Scientist: The surface this binder covers is mostly helical, a stretch of hydrophobic side chains bordered by charged ones, on a serine/threonine-protein kinase pim-2-like protein from Cobitinae.

The target sequence is: MLVLEYQRDWKDLYSYIDKKGMKEDKARHLMLQLVRAVQHCLKHEVLHNDIHSQNIMVDESGLHLKLTNFTMGRLVKSTGYTSKPREGAKCCIPPEALTRLQYLAMPATVWALGVVFYEMVHGFPPLQRLGVVRITGRNLTMSK

The starting minibinder, 64 residues long, is: SAHFEVFMAEIDLFVEAVKDEKGELGRETRLDGALGLRRNYNLFKEFFNEDERKEILRRIDEIQ

Predicted structure:
């Protein structure tokens, strides 16, 4: 067995993504690894809380992915854990939660995965802060 | 399609993660999760065929 596989060159996903996005099969391959990484964290009661393309690393081959930067991470026993809004992670917060003092951790996690997947496919994130929130902004007065 | 497989994996992740959440917090978590999944679905729905769309929406409706 060659030990050289442990010495991969890594790049953050944000910098790795081509402006035209990546091909469907590569995006699926990487996204399934990301989902499995999140499942692994949750199995060990770890909530990352800051999933976005700058905290995801892809190796030089584009075949291997790892989740990094657990600075905002929490050890929790419940995935319904409420967390406070974070300044550095606002792009990961679902639009319906932006007006709240707290947000539910697992719905936010699923939303963030969707944002990353969109970015992989299109080459840019959705305009959720302004465009998506404005499109659904009529629901902000009804959200809790 | 590849988009469908990823989206189903995201649904499976959510469902497994919240399956043991009970009470009002559990219901609120499922409601917010279903809304978030439906929003993600709308971001990708043009990549899904009619049968895939029906299955995704059925899975999301089951969460609530």
């Amino acid at each position: 067995m060659l030990v050289l596989e442990y010495q991969r060159d890594w790049k953050d996903l944000y910098s790795y993504i081509d402006k035209k996005g990546m091909k469907e099969d590569k995006a699926r391959h990487l996204m399934l690894q990301l989902v499995r990484a999140v499942q692994h964290c949750l199995k060990h009661e770890v909530l990352h809380n800051d999933i976005h393309s700058q905290n995801i690393m892809v190796d030089e081959s584009g075949l291997h992915l790892k989740l990094t930067n657990f600075t905002m991470g929490r050890l929790v026993k419940s995935t319904g854990y409420t967390s406070k809004p974070r300044e550095g992670a606002k792009c990961c917060i679902p639009p319906e939660a932006l007006t709240r003092l707290q947000y539910l951790a697992m719905p936010a996690t699923v939303w963030a995965l969707g944002v990353v997947f969109y970015e992989m496919v299109h080459g840019f994130p959705p305009l959720q802060r302004l465009g998506v929130v404005r499109i659904t902004g009529r629901n902000l007065t009804m959200s809790k | 399609s590849a988009h469908f497989e990823v989206f189903m994996a995201e649904i499976d992740l959510f469902v497994e993660a919240v399956k043991d959440e009970k009470g009002e917090l559990g219901r609120e978590t499922r409601l917010d999760g279903a809304l978030g999944l439906r929003r993600n679905y709308n971001l990708f729905k043009e990549f899904f065929n009619e049968d895939e769309r029906k299955e995704i929406l059925r899975r999301i409706d089951e969460i609530q």

Colleague: The binder meets that surface with its first two helices. All structures and outcomes here are computed predictions, untested by experiment. Each mutant is made from the current lead, the best design so far.

Scientist: Is changing the binder's valine 6 to glutamine and arginine 39 to phenylalanine bad news for predicted binding?

Colleague: Yes, the prediction is very bad news. In the starting binder, Val6 on helix 1 rests against target Arg28, Met31 and Phe117. Arg39 on helix 2 lies against target Pro95 and Trp111 and forms a salt bridge with Glu96. The mutant cannot be placed reliably. Burying a polar amide may be costly, but either mutation could be responsible.

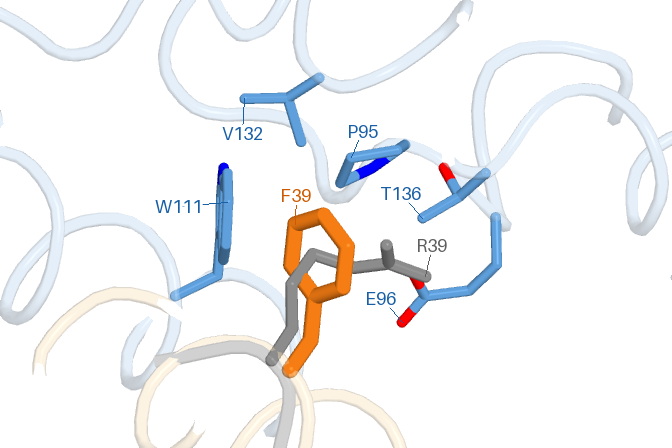
Arginine 39 to phenylalanine, overlaid on the earlier pose, with the old side chain gray, the new one orange, and target residues including Pro95, Glu96 and Trp111 blue. These views use one predicted model apiece and draw its polar contacts as dashes; some don't hold up in repeat predictions, and the text doesn't count them.

Scientist: Is modelled binding impaired by leucine 25 to lysine with asparagine 40 to glutamine?

Colleague: Not at all; it's predicted to be enhanced, and this becomes the current lead. On helix 2, position 25 only grazes the target before and after. Gln40 keeps the hydrogen bond to the backbone of target Val110, while its packing moves from target Trp111 to Gly114. The longer amide may fit better over glycine, though the lysine could contribute too.

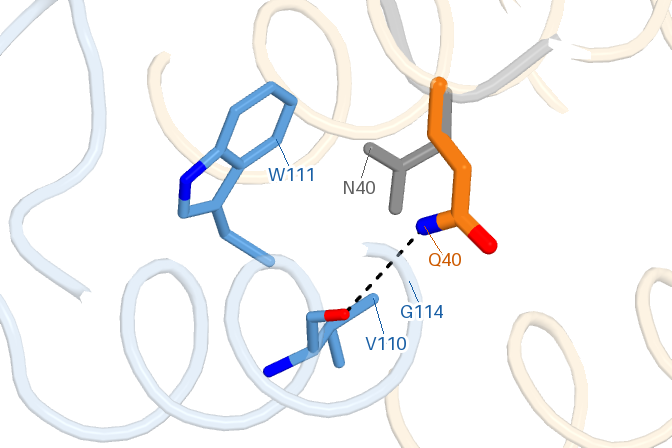
Asparagine 40 to glutamine, beside target Val110, Trp111 and Gly114.

Scientist: Can I order leucine 37 to tyrosine with arginine 39 to asparagine without expecting to lose binding?

Colleague: No, predicted binding drops sharply. The lead's Leu37 touches target Val110, and its Arg39 pairs with target Glu96, whereas the mutant has no dependable pose. Tyrosine may be too bulky, or asparagine too short to cover target Pro95 and Trp111.

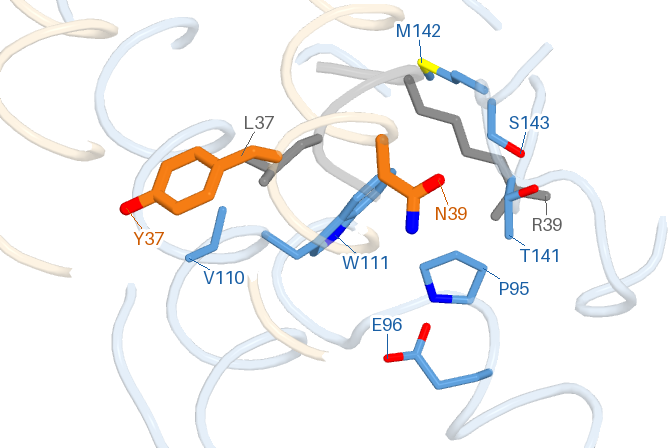
Leucine 37 to tyrosine and arginine 39 to asparagine, with target Pro95, Glu96, Val110 and Trp111.

Scientist: Weaker or stronger in the predictions: the binder with glycine 33 to aspartate?

Colleague: Much weaker, as modelled. Gly33 on helix 2 just brushes target Pro107, and with aspartate no convincing complex emerges. Glycine probably lets the helix approach closely, leaving little room for a charged side chain.

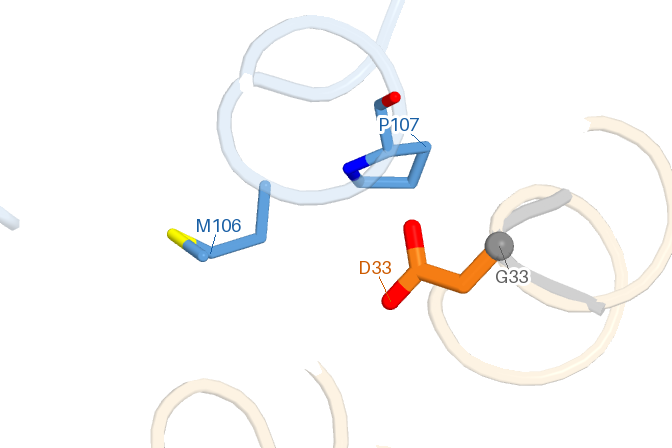
Glycine 33 to aspartate, overlaid on the earlier pose, near target Met106 and Pro107.

Scientist: Is alanine 2 to arginine with arginine 39 to alanine bad news?

Colleague: Yes, computed binding is far worse. The lead's Ala2 sits against target Glu24 and Arg28, and its Arg39 against target Pro95 and Trp111. Neither replacement keeps a consistent contact, and the binder shifts. Charge repulsion from target Arg28 or lost packing at binder position 39 could explain it.

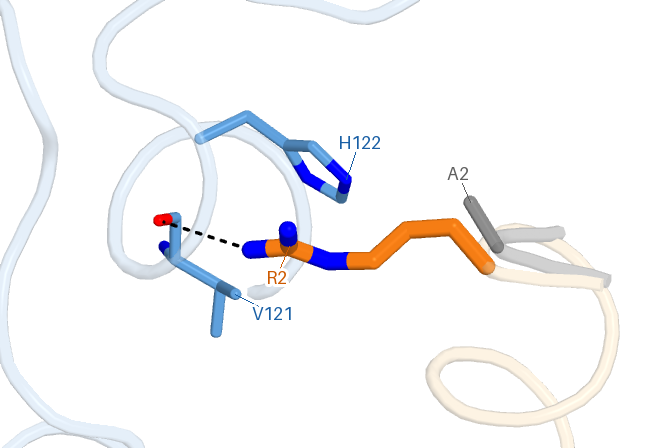
Alanine 2 to arginine, with the old binder overlaid on the new pose, near target Val121 and His122.

Scientist: Does phenylalanine 14 to tyrosine with glutamine 40 to asparagine impair predicted binding?

Colleague: Yes, it's predicted to be badly impaired. Phe14 on helix 1 spans target Met106, Pro107 and Val110; tyrosine keeps only Met106. The binder's Asn40 still hydrogen bonds to target Val110, but the pose moves, separating binder Val18 from target Met106, and binder Thr29 and Asp32 from target Pro107. The added hydroxyl may not fit, though the reversal at 40 may also cost something.

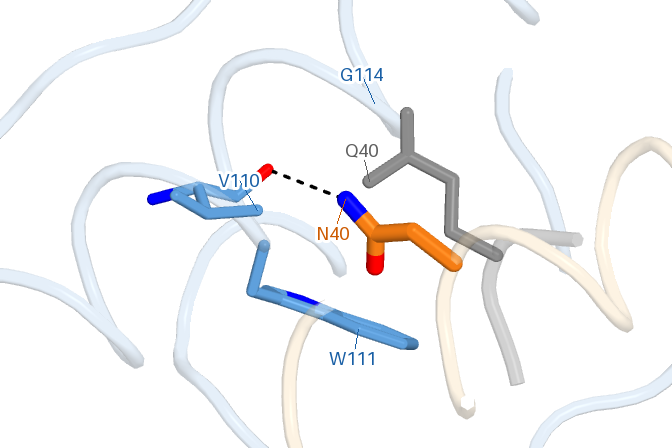
Glutamine 40 to asparagine, beside target Val110, Trp111 and Gly114.

Scientist: Can I order valine 6 to alanine with lysine 25 to arginine without worrying?

Colleague: No, binding is expected to fall steeply, and the mutant's placement is uncertain. The lead's Lys25 only skims target Thr79 and Thr82, so I suspect position 6, where alanine would fill less of the space by target Met31 and Phe117. The pair doesn't prove that.

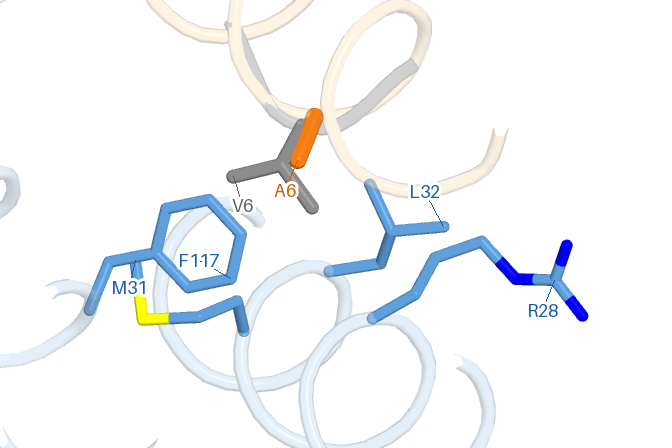
Valine 6 to alanine, overlaid on the earlier pose, near target Arg28, Met31 and Phe117.

Scientist: Weaker or stronger as modelled: phenylalanine 14 to tryptophan?

Colleague: Far weaker in the prediction. Phenylalanine fits against target Met106, Pro107 and Val110, while tryptophan leaves the binder without a reliable pose. Together with the tyrosine mutant, this suggests a site with little room for a larger aromatic.

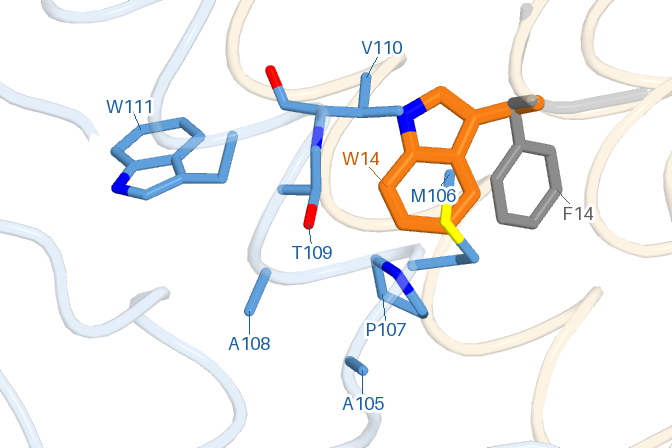
Phenylalanine 14 to tryptophan, overlaid on the earlier pose, near target Met106, Pro107 and Val110.

Scientist: Is leucine 37 to serine bad news for the binder?

Colleague: Yes, predicted binding suffers greatly. Leucine lies against target Val110, which serine hardly reaches. Binder His3 gains a contact with target Val121, but that apparently cannot make up for the lost hydrophobic cover.

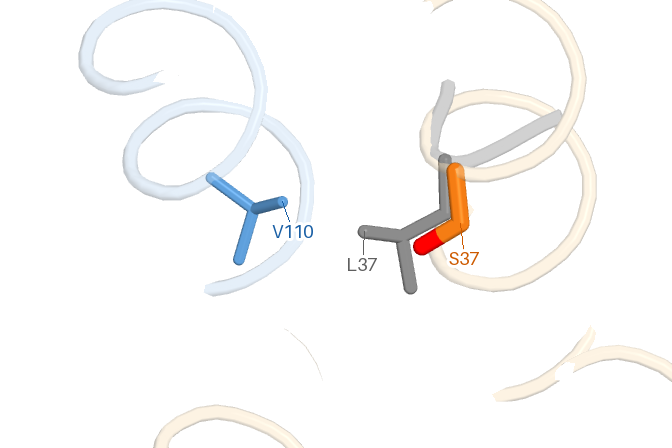
Leucine 37 to serine, beside target Val110.

Scientist: Is computed binding impaired by arginine 39 to methionine?

Colleague: No, it's predicted to be preserved, and the current lead stays. Methionine loses the salt bridge to target Glu96 but still covers Pro95 and Trp111. Binder Asp32 and Leu43 also gain contacts with target Glu96 and Leu130, respectively. A long, flexible chain seems to matter more here than charge.

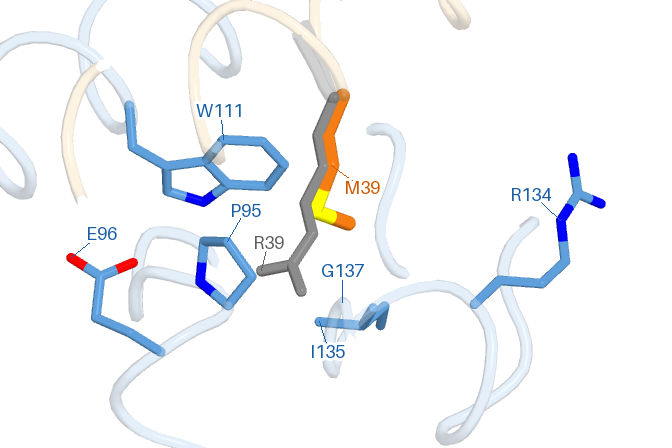
Arginine 39 to methionine, with target Pro95, Glu96 and Trp111.

Scientist: Can I safely order alanine 9 to glutamate with glutamate 21 to methionine?

Colleague: No, expect a large loss of binding. Ala9 on helix 1 lightly touches target Leu32 and Val35. Glutamate presses on Leu32, and binder Leu13 loses target Val38. In the binder's loop, position 21 trades target Thr79 for Ser78. Extra bulk at 9 may lift the helix, though the two effects aren't separated.

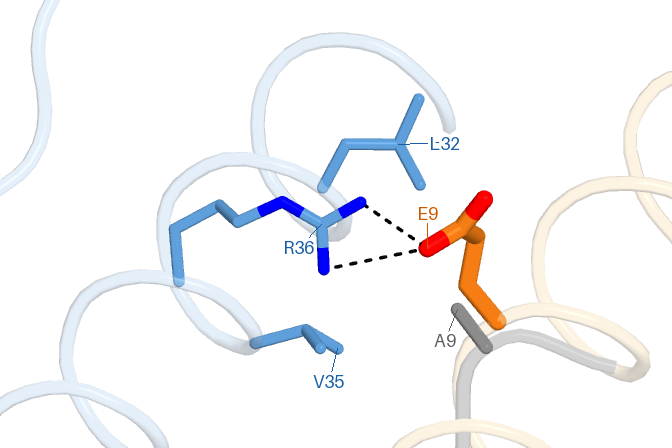
Alanine 9 to glutamate, near target Leu32, Val35 and Arg36.

Scientist: Is the binder predicted weaker or stronger with alanine 9 to phenylalanine alone?

Colleague: Much weaker, by prediction. The ring makes fuller contact with target Leu32 than alanine does, so the contacts don't explain the loss. Since both charged and hydrophobic replacements appear in poor mutants, this position may need to stay small.

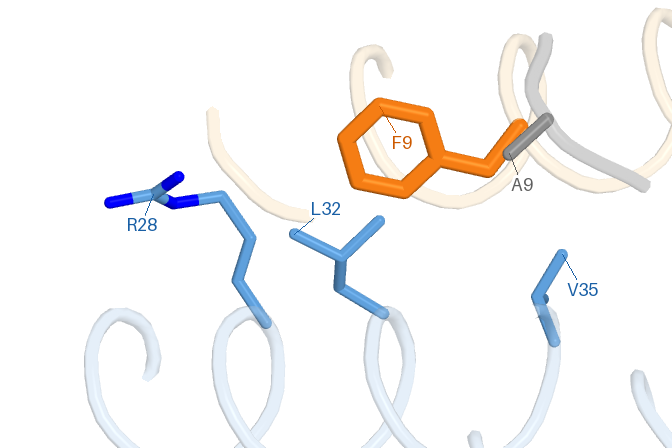
Alanine 9 to phenylalanine, near target Arg28, Leu32 and Val35.

Scientist: Would alanine 2 to valine with glycine 33 to phenylalanine be bad news?

Colleague: Yes, modelled binding is far poorer. The lead has Ala2 against target Glu24 and Arg28, and Gly33 close to target Pro107; the mutant has no trustworthy arrangement. Crowding at 33 would agree with the aspartate result, although valine may share the blame.

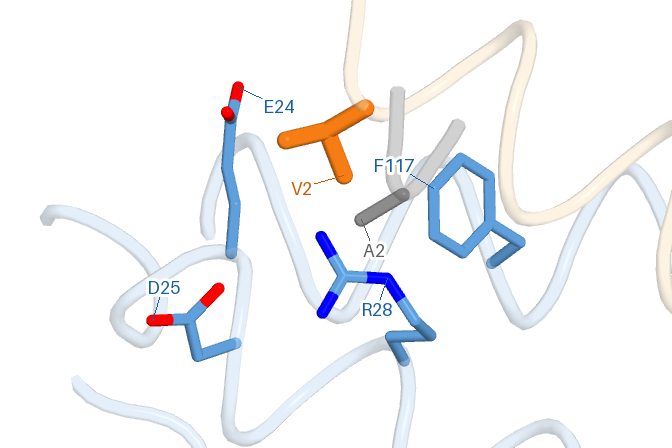
Alanine 2 to valine, with target Glu24, Asp25 and Arg28.

Scientist: Is predicted binding impaired by phenylalanine 44 to leucine?

Colleague: Not at all; it's computed to improve, making this the current lead. Leu44 on helix 2 meets target Phe117 and Tyr118, just as the ring does. Binder Gln40 gains target Trp111, and binder Phe47 gains target Val121. The smaller side chain may let the helix settle better, even though binder His3 loses a hydrogen bond to target Glu24, Leu37 its contact with target Val110, and Arg39 its salt bridge.

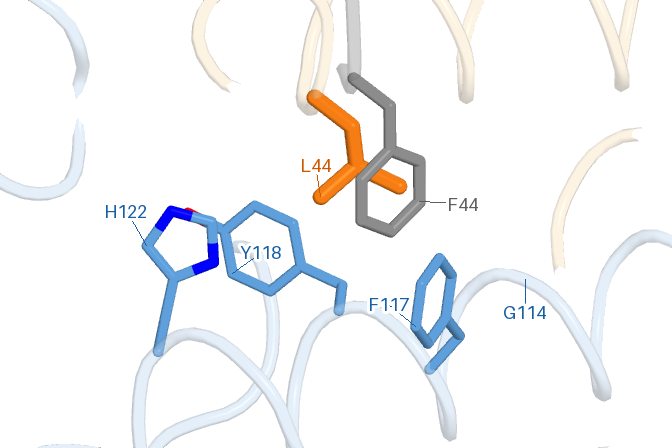
Phenylalanine 44 to leucine, with target Gly114, Phe117, Tyr118 and His122.

Scientist: Can I order valine 6 to tyrosine with valine 18 to methionine and expect to keep binding?

Colleague: No, predicted binding falls a long way. In the lead, Val6 nestles against target Met31 and Phe117, and Val18 against target Met106. The mutant's contacts are too uncertain to read. Either larger residue could crowd helix 1 away from the target.

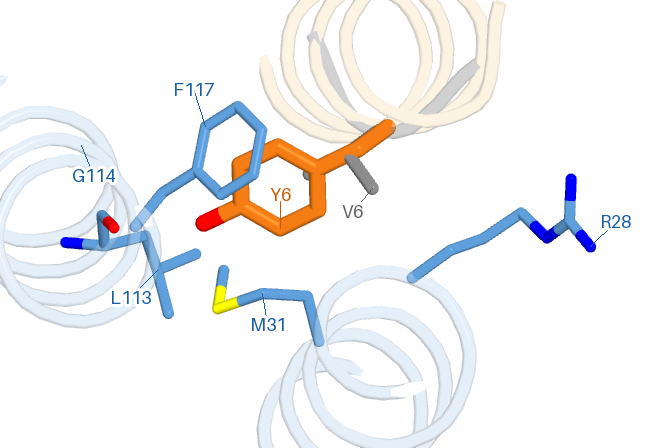
Valine 6 to tyrosine, overlaid on the earlier pose, near target Arg28, Met31 and Phe117.

Scientist: Weaker or stronger as computed: glutamate 10 to serine with phenylalanine 47 to tyrosine?

Colleague: Predicted to be much weaker. Glu10 on helix 1 leans on target Leu113, whereas serine only grazes target Val35 and Val110. Tyr47 on helix 2 keeps target Val121 and His122 and adds a hydrogen bond to the histidine. Other contacts return, including binder Leu37 with target Val110, while binder Lys25 loses target Thr79. The contacts give no clear explanation, though serine may leave a gap.

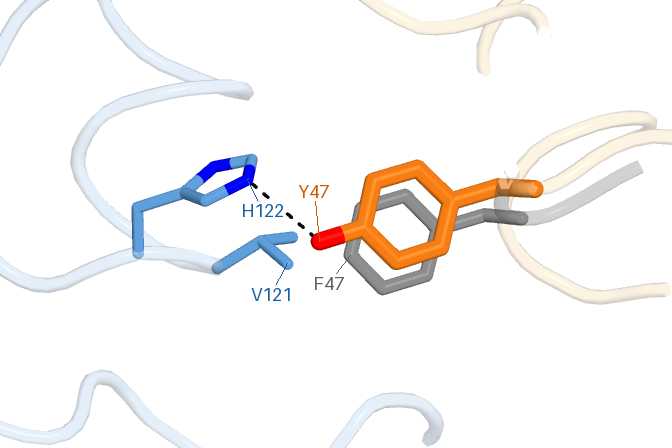
Phenylalanine 47 to tyrosine, beside target Val121 and His122.

Scientist: Is histidine 3 to asparagine with glutamate 10 to isoleucine bad news?

Colleague: No, it's good news for predicted binding, and this becomes the current lead. Like histidine, binder Asn3 touches target Phe117, and it turns the contact with target Glu24 into a hydrogen bond. Binder Ile10 keeps target Leu113 and adds Val110, which binder Leu37 also regains. Replacing a charge with a hydrocarbon plausibly suits this oily patch, but either mutation may supply the gain.

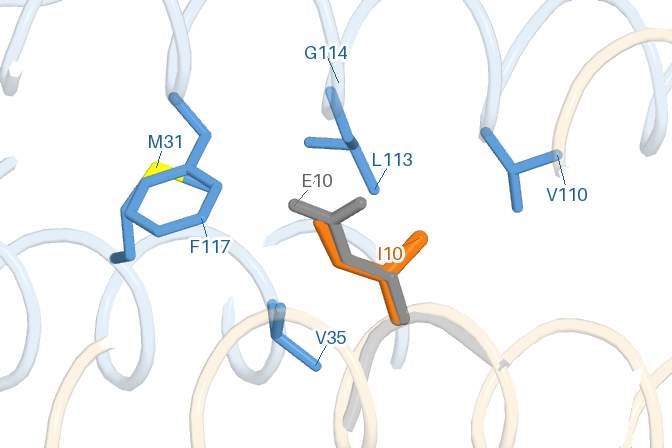
Glutamate 10 to isoleucine, among target Met31, Val35, Val110 and Leu113.

Scientist: Is modelled binding impaired by alanine 2 to glutamate with phenylalanine 47 to serine?

Colleague: No, it's predicted to stay about the same, and neither mutation is kept. Binder Glu2 retains target Glu24 and Arg28, adding Asp25 and a backbone hydrogen bond to Glu24. Binder Ser47 loses target His122 and scarcely reaches Val121. A gain may offset a loss, or both positions may tolerate these changes.

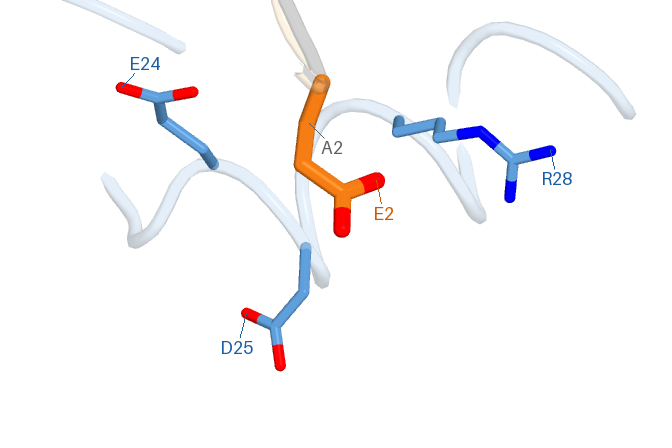
Alanine 2 to glutamate, with target Glu24, Asp25 and Arg28.

Scientist: Which design comes out best overall?

Colleague: The one carrying histidine 3 to asparagine, glutamate 10 to isoleucine, leucine 25 to lysine, asparagine 40 to glutamine and phenylalanine 44 to leucine. It is predicted to bind far better than the start, with a confidently modelled interface.

Its sequence is: SANFEVFMAIIDLFVEAVKDEKGEKGRETRLDGALGLRRQYNLLKEFFNEDERKEILRRIDEIQ

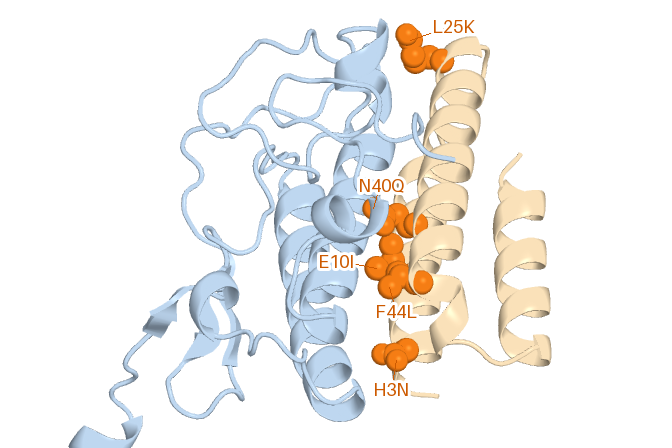
The whole final complex, with the target pale blue, the binder pale orange and side chains that differ from the start as orange spheres.

Scientist: So what does this target want from a binder?

Colleague: The predictions favor hydrophobic side chains of closely matched size. On binder helix 1, that means Val6 against target Met31 and Phe117, Ile10 against target Val110 and Leu113, and Phe14 against target Met106 and Pro107. On helix 2, it means Leu37 on target Val110, Leu44 on target Phe117 and Tyr118, and arginine or methionine at 39 across target Pro95 and Trp111.

They also favor designs with amides at binder positions 3 and 40, which in the final complex hydrogen bond to target Glu24 and the backbone of target Trp111, though neither is tested alone. They argue against enlarging the binder's Ala9, Phe14 or Gly33, trading Leu37 for a small polar residue and, on evidence from paired mutations only, replacing Val6.